# Editing a minibinder against a DUF4176 domain-containing protein

Our target is a DUF4176 domain-containing protein, or possibly one domain of it: MNVLPIGSVVRLKNGDVKLMILNRAPLYNKNGIIGYFDYSACIYPTGKVEEQVYFFNHENIEEIYFEGYIDEEEELFQKQYQLKMKDIPYERFKIEVSVK

Our starting design is a minibinder of 71 residues: MLRLLKVIKFRVGDYYVEITVPEDEDEDDPNLEYEVNIYNPKGLSFIQAAGKGSVKKVKKEIKKLVKEWLQ

Computed backbone of the complex, before any changes:
């Protein structure tokens, strides 16, 4: 399964703010426990301000407004991503989305 | 409003590491909010991490991560 390229613009379930994807498989240290999410993102269109970054998974996405640029370097990244994820020693965190 | 940040830079093997923390916070605080970027541009490897911890502890975890996962 391919991940969205960086620069993709999305909106999350239960969210109104557009987000632009910055990283794939970012790590997060939650109280000494290291896990990962599928994505980190900044607010679109203002960008990354004062290190504000949102972490979420692909299933948290409600709408994809734009898929980012894909070239040979991104295709290579996708291949290396799939190989590296086979050996990732961390669990994937999940976001509990508040209903309502 | 602007919050001043500082970036602590170092290498672990082939990887460049940047730890970003607020400039006005104590580096020894175990609840220090941090962001980490680890990259090797020649291999297109890139890891972004975030969390809370002292700079000393974060450096130790990064060295372990590089040795155990990236090497």
């Amino acid at each position: 399964m391919n991940v969205l390229p960086i620069g993709s613009v999305v909106r999350l379930k239960n969210g109104d703010v557009k987000l632009m994807i910055l990283n794939r498989a970012p790590l997060y240290n939650k109280n000494g426990i290291i896990g990962y999410f599928d994505y980190s993102a900044c607010i679109y269109p203002t960008g990354k301000v004062e290190e504000q970054v949102y972490f979420f998974n692909h299933e948290n996405i409600e709408e994809i407004y734009f898929e980012g640029y894909i070239d040979e370097e991104e295709e290579l990244f996708q291949k290396q991503y799939q190989l590296k994820m086979k050996d990732i020693p961390y669990e994937r965190f999940k976001i509990e989305v508040s209903v309502k | 409003m602007l919050r001043l940040l500082k970036v602590i830079k170092f290498r672990v093997g082939d990887y460049y590491v940047e730890i970003t923390v607020p400039e006005d916070e104590d580096e020894d605080d175990p609840n220090l909010e941090y962001e980490v970027n680890i990259y090797n541009p020649k291999g297109l490897s890139f890891i972004q991490a975030a969390g809370k911890g002292s700079v000393k502890k974060v450096k130790k975890e990064i060295k372990k991560l590089v040795k155990e996962w990236l090497q």

Let's get to know the site. One stretch of the target, from Asn23 to Asn29, offers strand backbone for hydrogen bonding, with hydrophobic Leu27 along the way. A helical region supplies Phe77, Tyr81, Lys84 and Met85, and the loop after it adds Ile88, Pro89 and Tyr90. The site also takes in Ile34 on a strand and the charged loop residues Lys48 and Glu51.

Every structure and binding effect we discuss is a computational prediction, not a measurement. In each round we edit the best design so far, which we call the template, and compare the result with it.

## Round 1: Gln48→Asn + Trp69→His

We begin with Gln48→Asn + Trp69→His, and the pair underperforms in silico. It shortens an amide on the binder's fourth strand and puts a smaller, more polar ring on its helix. Neither this variant nor the starting design can be placed reliably on the target, so contacts offer no explanation. The starting design remains the template.

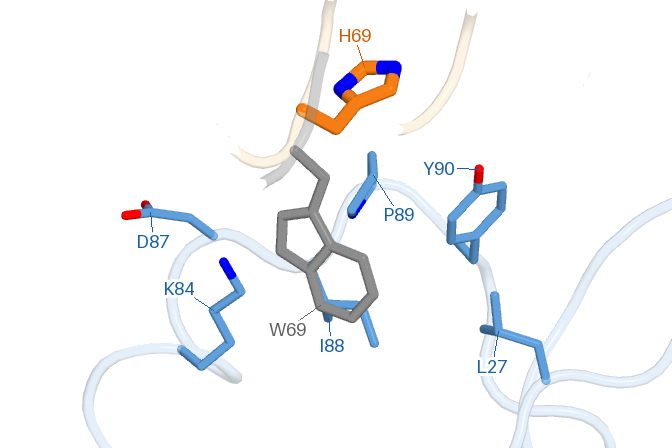
Binder edit Trp69→His, with the old side chain in gray, the new one in orange, and target residues including Leu27, Lys84 and Tyr90 in blue. Here and below, any dashes link polar atoms that lie close in one sampled model; the discussion ignores those that don't recur across predictions.

## Round 2: Gln48→Lys

Gln48→Lys is computed to be unfavorable. A neutral amide on the fourth strand becomes a longer, positively charged side chain, but the binder still has no dependable position from which to judge its interactions. We leave the edit behind.

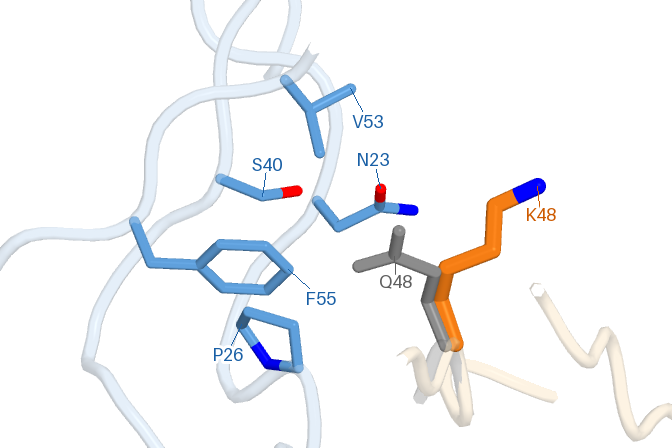
Binder edit Gln48→Lys, with target Asn23, Pro26, Ser40, Val53 and Phe55.

## Round 3: Glu61→Asp

Glu61→Asp performs about level with the template in silico. This helix position keeps its negative charge and loses a methylene group. The aspartate only grazes target Asn29, and the template stays as it is.

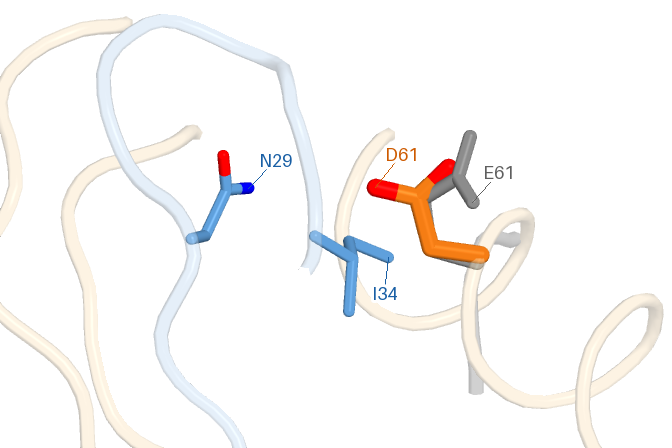
Binder edit Glu61→Asp, alongside target Asn29 and Ile34.

## Round 4: Phe46→His

Next comes Phe46→His, which is computed to be roughly neutral. A hydrophobic ring on the fourth strand gives way to one that can form hydrogen bonds. The binder's placement is uncertain with either, and we keep phenylalanine.

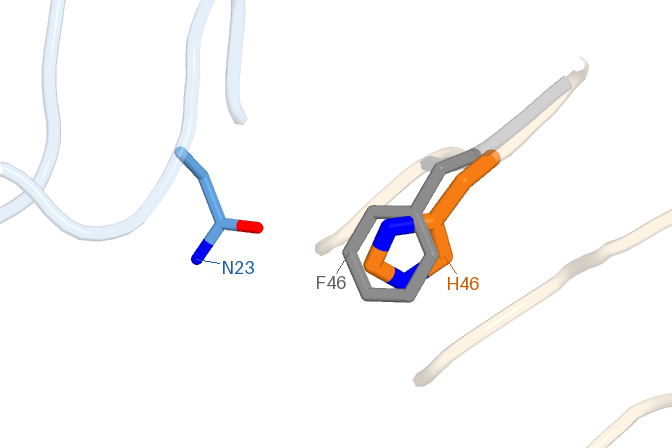
Binder edit Phe46→His, shown with target Asn23.

## Round 5: Arg3→Tyr + Phe46→Trp + Gln48→Lys + Gly53→Asp

Together, Arg3→Tyr + Phe46→Trp + Gln48→Lys + Gly53→Asp outperform the template in silico, and now we have an interface to look at. Binder Lys48 rests against target Asn23 and makes a backbone-to-backbone hydrogen bond with target Leu27, as paired strands do. It also sits near a like charge, the target's own Lys48. From the binder's loops, Asp53 hydrogen-bonds to target Asn29 and Tyr3 leans on target Glu51. Binder Trp46 has no consistent partner in this model.

We can't assign the credit to any one edit; remember that Gln48→Lys alone underperforms. All four enter the template.

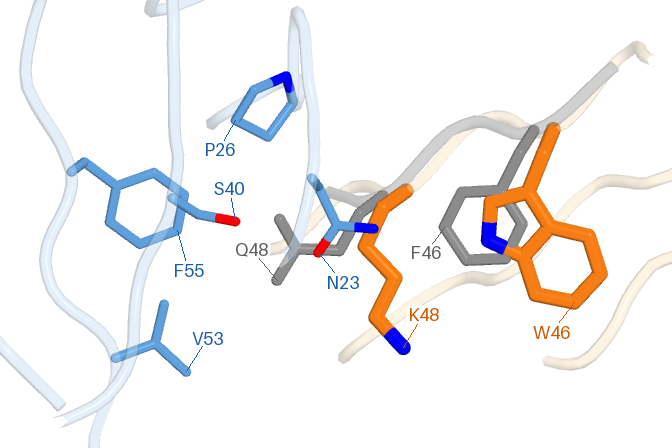
Binder edits Gln48→Lys + Phe46→Trp, with target Asn23, Pro26, Ser40, Val53 and Phe55.

## Round 6: Lys48→Asn + Asp53→Ala

The combination Lys48→Asn + Asp53→Ala is computed to be unfavorable, and the binder's position becomes uncertain again. Alanine cannot make the side-chain hydrogen bond that aspartate can offer target Asn29. That is a plausible cause, although this round alone cannot separate the edits. We keep the template.

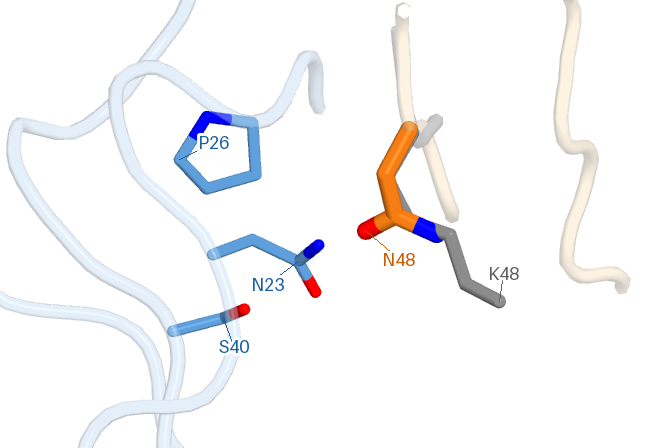
The binder's Lys48→Asn edit from this pair, with target Asn23, Pro26 and Ser40.

## Round 7: Lys48→Asn

Taken by itself, Lys48→Asn outperforms the template in silico and is carried forward. Asparagine preserves the contact with target Asn23 and the backbone bond to Leu27, while removing a positive charge near target Lys48, which may help in this setting. Elsewhere, binder Leu5 settles against target Glu51, and binder Tyr34 stops pressing on target Asn29.

Now look back at round 6. That variant differs from this one only by Asp53→Ala, so its predicted setback traces to the loss of the aspartate.

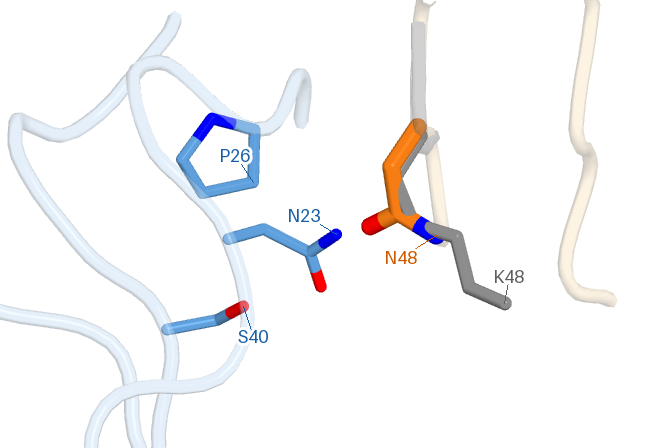
Binder edit Lys48→Asn on its own, with target Asn23, Pro26 and Ser40.

## Round 8: Glu61→Asp

We return to Glu61→Asp, and this time it is computed to be favorable. The shorter side chain stays against target Ile34 but gives up glutamate's hydrogen bond to target Tyr90, so the contacts don't account for the gain. Notice that the same edit is neutral in round 3: its predicted value depends on the rest of the binder. Asp61 joins the template.

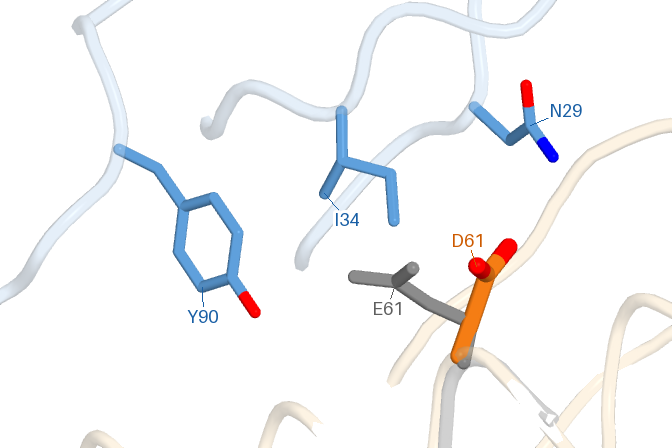
Binder edit Glu61→Asp, with target Asn29, Ile34 and Tyr90.

## Round 9: Asp53→Asn + Leu65→Phe

With Asp53→Asn + Leu65→Phe, the design underperforms in silico by a wide margin. In the template, Asp53 bonds to target Asn29 and the helix residue Leu65 lies against target Tyr90; the variant has no trustworthy placement at all. The lost charge, the bulkier ring or both could be responsible. Neither edit is kept.

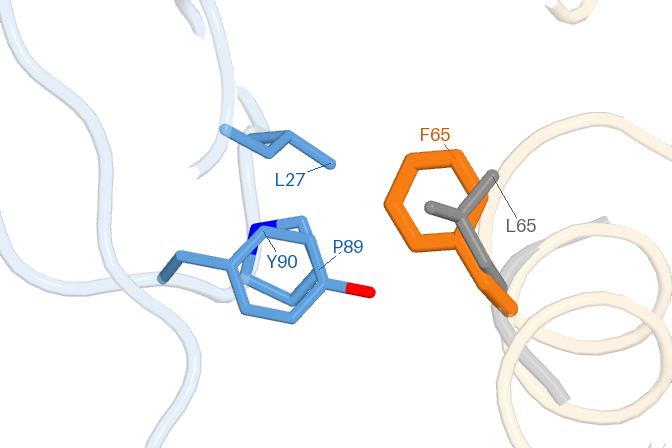
Binder edit Leu65→Phe, with the variant overlaid on the template's pose beside target Leu27, Pro89 and Tyr90.

## Round 10: Asn48→Lys + Leu65→Ile

Asn48→Lys + Leu65→Ile is computed to be favorable, and both edits go forward. Lysine makes the same contacts with target Asn23 and Leu27 as asparagine. Isoleucine, which branches closer to the backbone than leucine, touches target Leu27 as well as Tyr90. Binder Trp69 trades target Tyr90 for Leu27 and Met85, while binder Ile47 eases off Leu27.

Since round 7 favors asparagine over lysine, we might suspect that the hydrophobic rearrangement drives the gain. But Leu65→Ile is not tested alone, so that remains an inference.

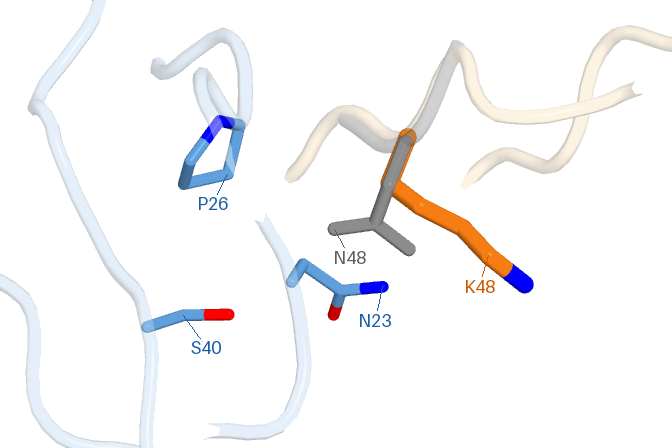
Binder edit Asn48→Lys, with target Asn23, Pro26 and Ser40.

## Round 11: Leu5→Phe + Glu33→His + Lys48→Leu + Leu70→Tyr

The set Leu5→Phe + Glu33→His + Lys48→Leu + Leu70→Tyr is computed to be strongly unfavorable. Much of the change surrounds target Glu51. Binder His33 now touches it and hydrogen-bonds to it, but binder Tyr3 and position 5 both let go of it, with Phe5 merely brushing target Glu50. Binder Leu48 retains lysine's contacts, and Tyr70 meets target Lys84 more fully than leucine does.

So new contacts need not mean a better prediction. No single culprit stands out, and the template is unchanged.

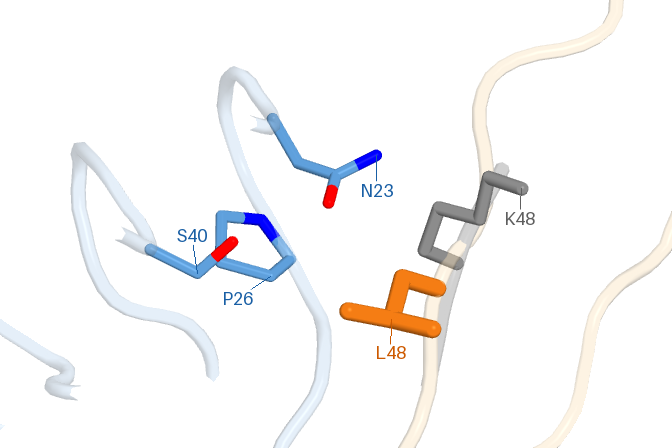
The binder's Lys48→Leu edit, with target Asn23, Pro26 and Ser40.

## Round 12: Ile47→Pro

Ile47→Pro outperforms the template in silico. Where isoleucine hardly reaches target Leu27, the proline ring sits against it. Next door, binder Trp46 gains a hydrogen bond to the backbone of target Arg24, and the backbone of binder Leu70 gains one to target Lys84. The Lys48 residues of binder and target also draw close again.

Proline often disrupts strands, since it lacks a backbone NH and restricts rotation. Here that restriction may hold the strand in a shape that suits the target. We carry Pro47 forward.

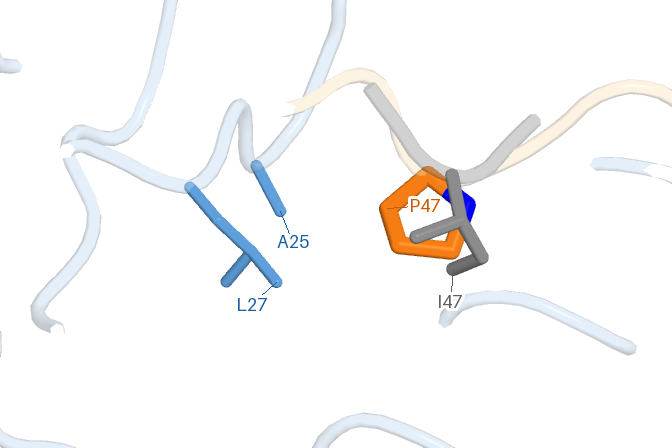
Binder edit Ile47→Pro, beside target Ala25 and Leu27.

## Round 13: Glu33→Trp + Trp46→Val + Lys48→Leu + Ile65→Val

Glu33→Trp + Trp46→Val + Lys48→Leu + Ile65→Val underperforms heavily in silico and is dropped. In the template, Trp46 bonds to target Arg24 and nestles among Ala25, Phe77, Tyr81, Lys84 and Met85. The much smaller valine holds on to none of them. Binder Val65 keeps target Leu27 but loses Tyr90, and binder Pro47 and Asp61 come away from target Leu27 and Ile34, respectively.

Binder Leu48 maintains the strand pairing, and Trp33 finds target Tyr28 and Glu51. The thinner hydrophobic interface probably outweighs that addition, though we can't divide the blame among the edits.

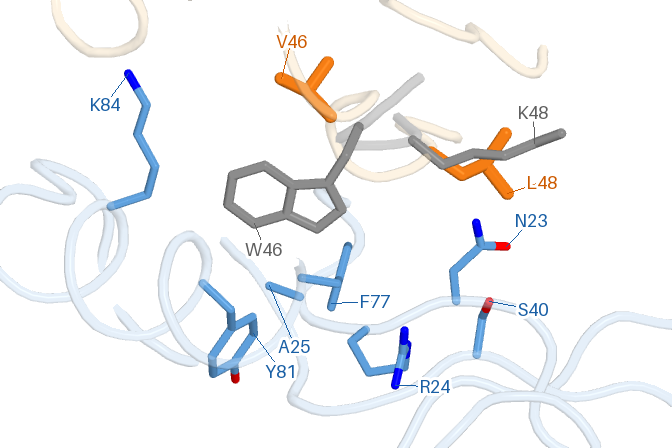
Binder edits Lys48→Leu + Trp46→Val, with target residues including Asn23, Arg24, Phe77, Tyr81 and Lys84.

## Round 14: Glu33→Met

On the binder's third strand, Glu33→Met is computed to be unfavorable. Neither side chain makes lasting contact with the target, and binder Trp69 even gains a backbone hydrogen bond with target Lys84. The contacts leave this result unexplained, and glutamate stays.

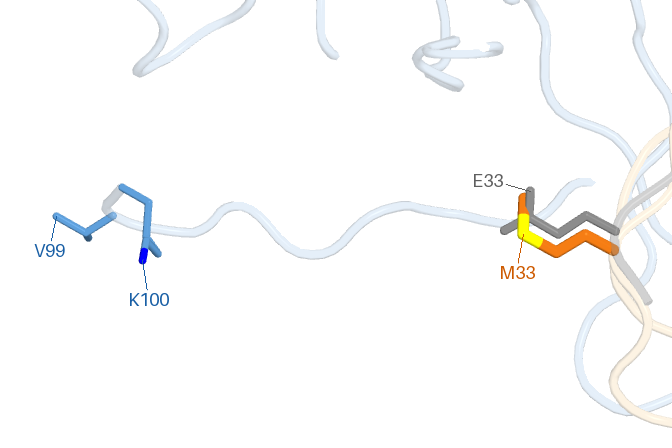
Binder edit Glu33→Met, shown with target Val99 and Lys100.

## Round 15: Leu44→Ile

Leu44→Ile makes essentially no difference in silico. Leucine in this binder loop just skims target Gln80, and isoleucine has no regular partner, which fits a position at the fringe of the interface. The template keeps leucine.

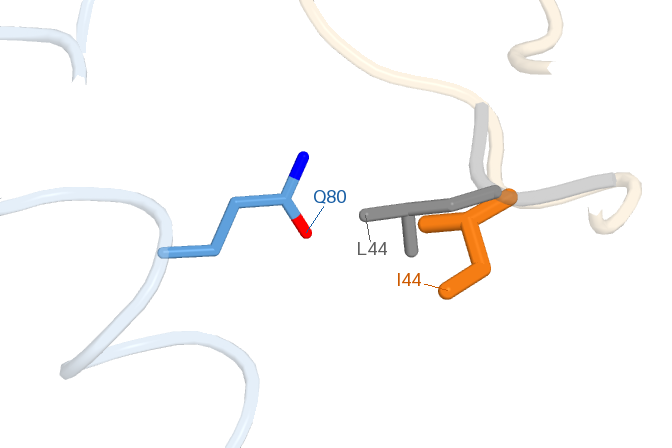
Binder edit Leu44→Ile, with target Gln80.

## Round 16: Gly51→Tyr

Gly51→Tyr is computed to be highly unfavorable. The glycine, on the binder's fourth strand, lightly touches target Tyr28 and Asn29; with tyrosine there, the binder can no longer be positioned with confidence. Perhaps a large ring has no room so near the paired strands, or perhaps the backbone needs glycine's flexibility. We retain Gly51.

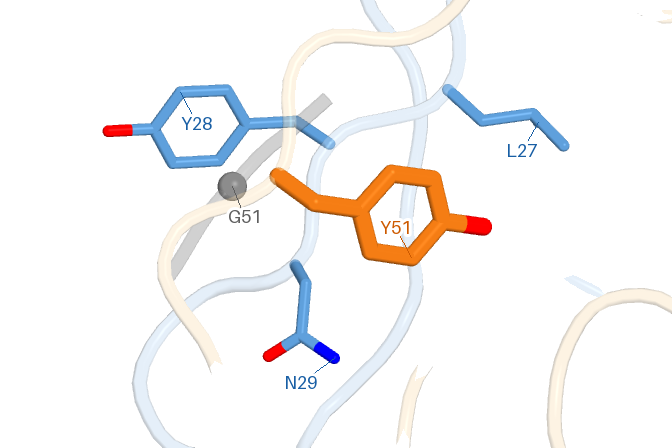
Binder edit Gly51→Tyr, with target Leu27, Tyr28 and Asn29.

## Round 17: Tyr34→Leu + Asp53→Tyr

The variant carrying Tyr34→Leu + Asp53→Tyr greatly underperforms in silico. In the template, binder Tyr34 and Asp53 both hydrogen-bond to target Asn29, and the tyrosine also lies against it. Replacing them leaves the binder's placement unresolved. This supports the idea that Asn29 is a polar anchor, though it doesn't tell us what Tyr34 is worth alone. Both edits are set aside.

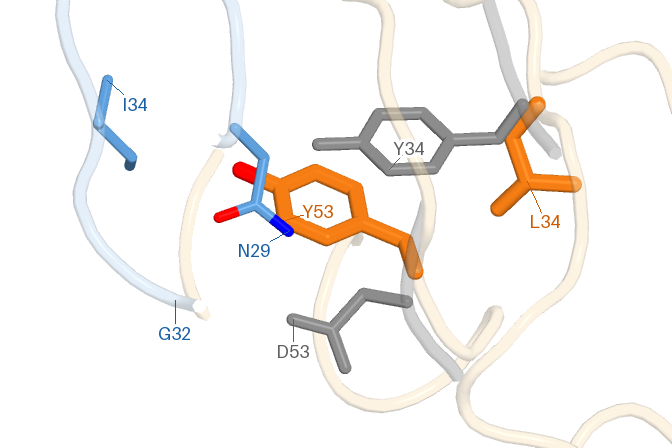
Binder edits Tyr34→Leu + Asp53→Tyr, with target Asn29, Gly32 and Ile34.

## Round 18: Lys48→Gly

Lys48→Gly is computed to be very unfavorable, so lysine stays. Glycine loses both the contact with target Asn23 and the backbone bond to Leu27, and its neighbours shift too. Binder Pro47 slips off target Leu27, while binder Trp46 leaves target Phe77 and moves its hydrogen bond from the backbone of Arg24 to that of Ala25. New contacts from binder Leu44 and Trp69 don't compensate.

Why would removing a side chain break a backbone bond? Glycine is flexible and a poor strand former, so it may let this segment drift.

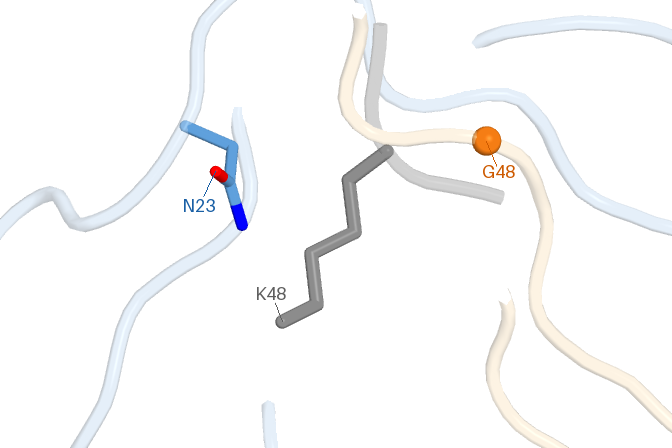
Binder edit Lys48→Gly, with target Asn23.

## Round 19: Glu35→Gln

Glu35→Gln, on the binder's third strand, underperforms sharply in silico. Glutamate forms a salt bridge with target Lys48, despite lying near the negative target Glu51. Glutamine hydrogen-bonds to both and rests on Glu51, but has no charge for the bridge. Elsewhere, binder Trp69 loses target Met85, binder Leu44 gains target Gln80, and the two Lys48 residues separate.

Because the side chains are so alike in size, the likeliest reading is that charge matters more here than added hydrogen bonds. We keep Glu35.

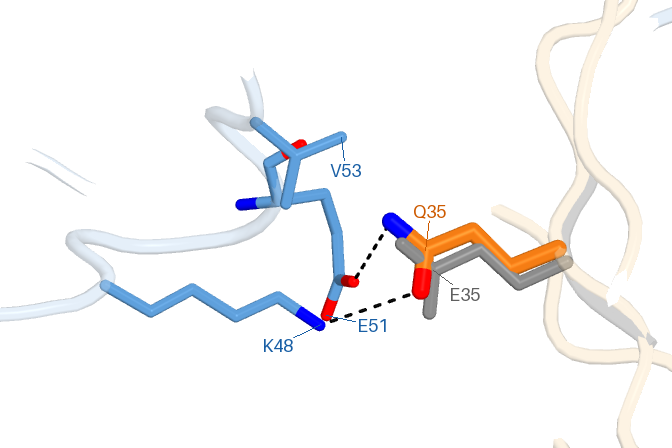
Binder edit Glu35→Gln, with target Lys48, Glu51 and Val53.

## The resulting design

The best design overall is the template from round 12: MLYLLKVIKFRVGDYYVEITVPEDEDEDDPNLEYEVNIYNPKGLSWPKAAGKDSVKKVKKDIKKIVKEWLQ

It carries Arg3→Tyr + Phe46→Trp + Ile47→Pro + Gln48→Lys + Gly53→Asp + Glu61→Asp + Leu65→Ile. It far outperforms the starting design in silico, and its interface is predicted with confidence.

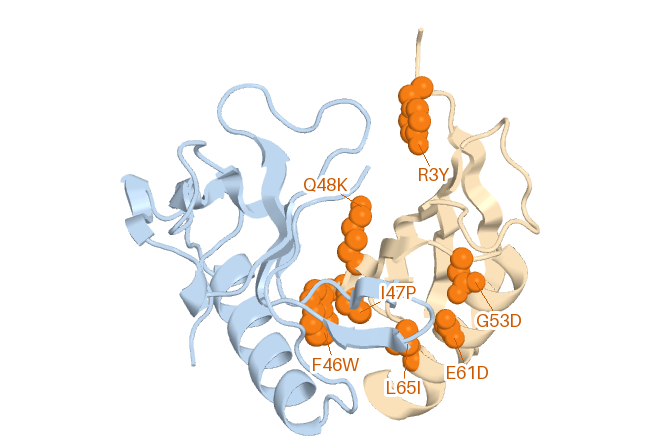
The whole final complex, with the target in pale blue, the binder in pale orange, and side chains that differ from the start as orange spheres.

## What this target wants from a binder

First, the predictions favor a binder strand paired with the target's backbone, with position 48 bonded to target Leu27 and Ala50 to target Leu27 and Asn29. Lysine or asparagine serves at 48, depending on the background, and proline is preferred to isoleucine at 47.

Second, they favor broad hydrophobic coverage beside that strand. Binder Trp46 lies among target Ala25, Phe77, Tyr81, Lys84 and Met85. From the binder's helix, Trp69 covers target Leu27, Lys84, Met85, Ile88 and Pro89, and branched Ile65 spans target Leu27 and Tyr90.

Third, they favor particular polar partners: binder Asp53 and Tyr34 for target Asn29, a negative Glu35 for target Lys48, and the short Asp61 beside target Ile34.

As for what to avoid, the predictions count against glycine at binder position 48, tyrosine at 51, alanine at 53, methionine at 33 and a neutral amide at 35. Smaller side chains in place of either tryptophan, and phenylalanine or valine at 65, also look risky, though that evidence comes only from combined edits. Above all, the predictions favor keeping the strand pairing, hydrophobic coverage and polar anchors together.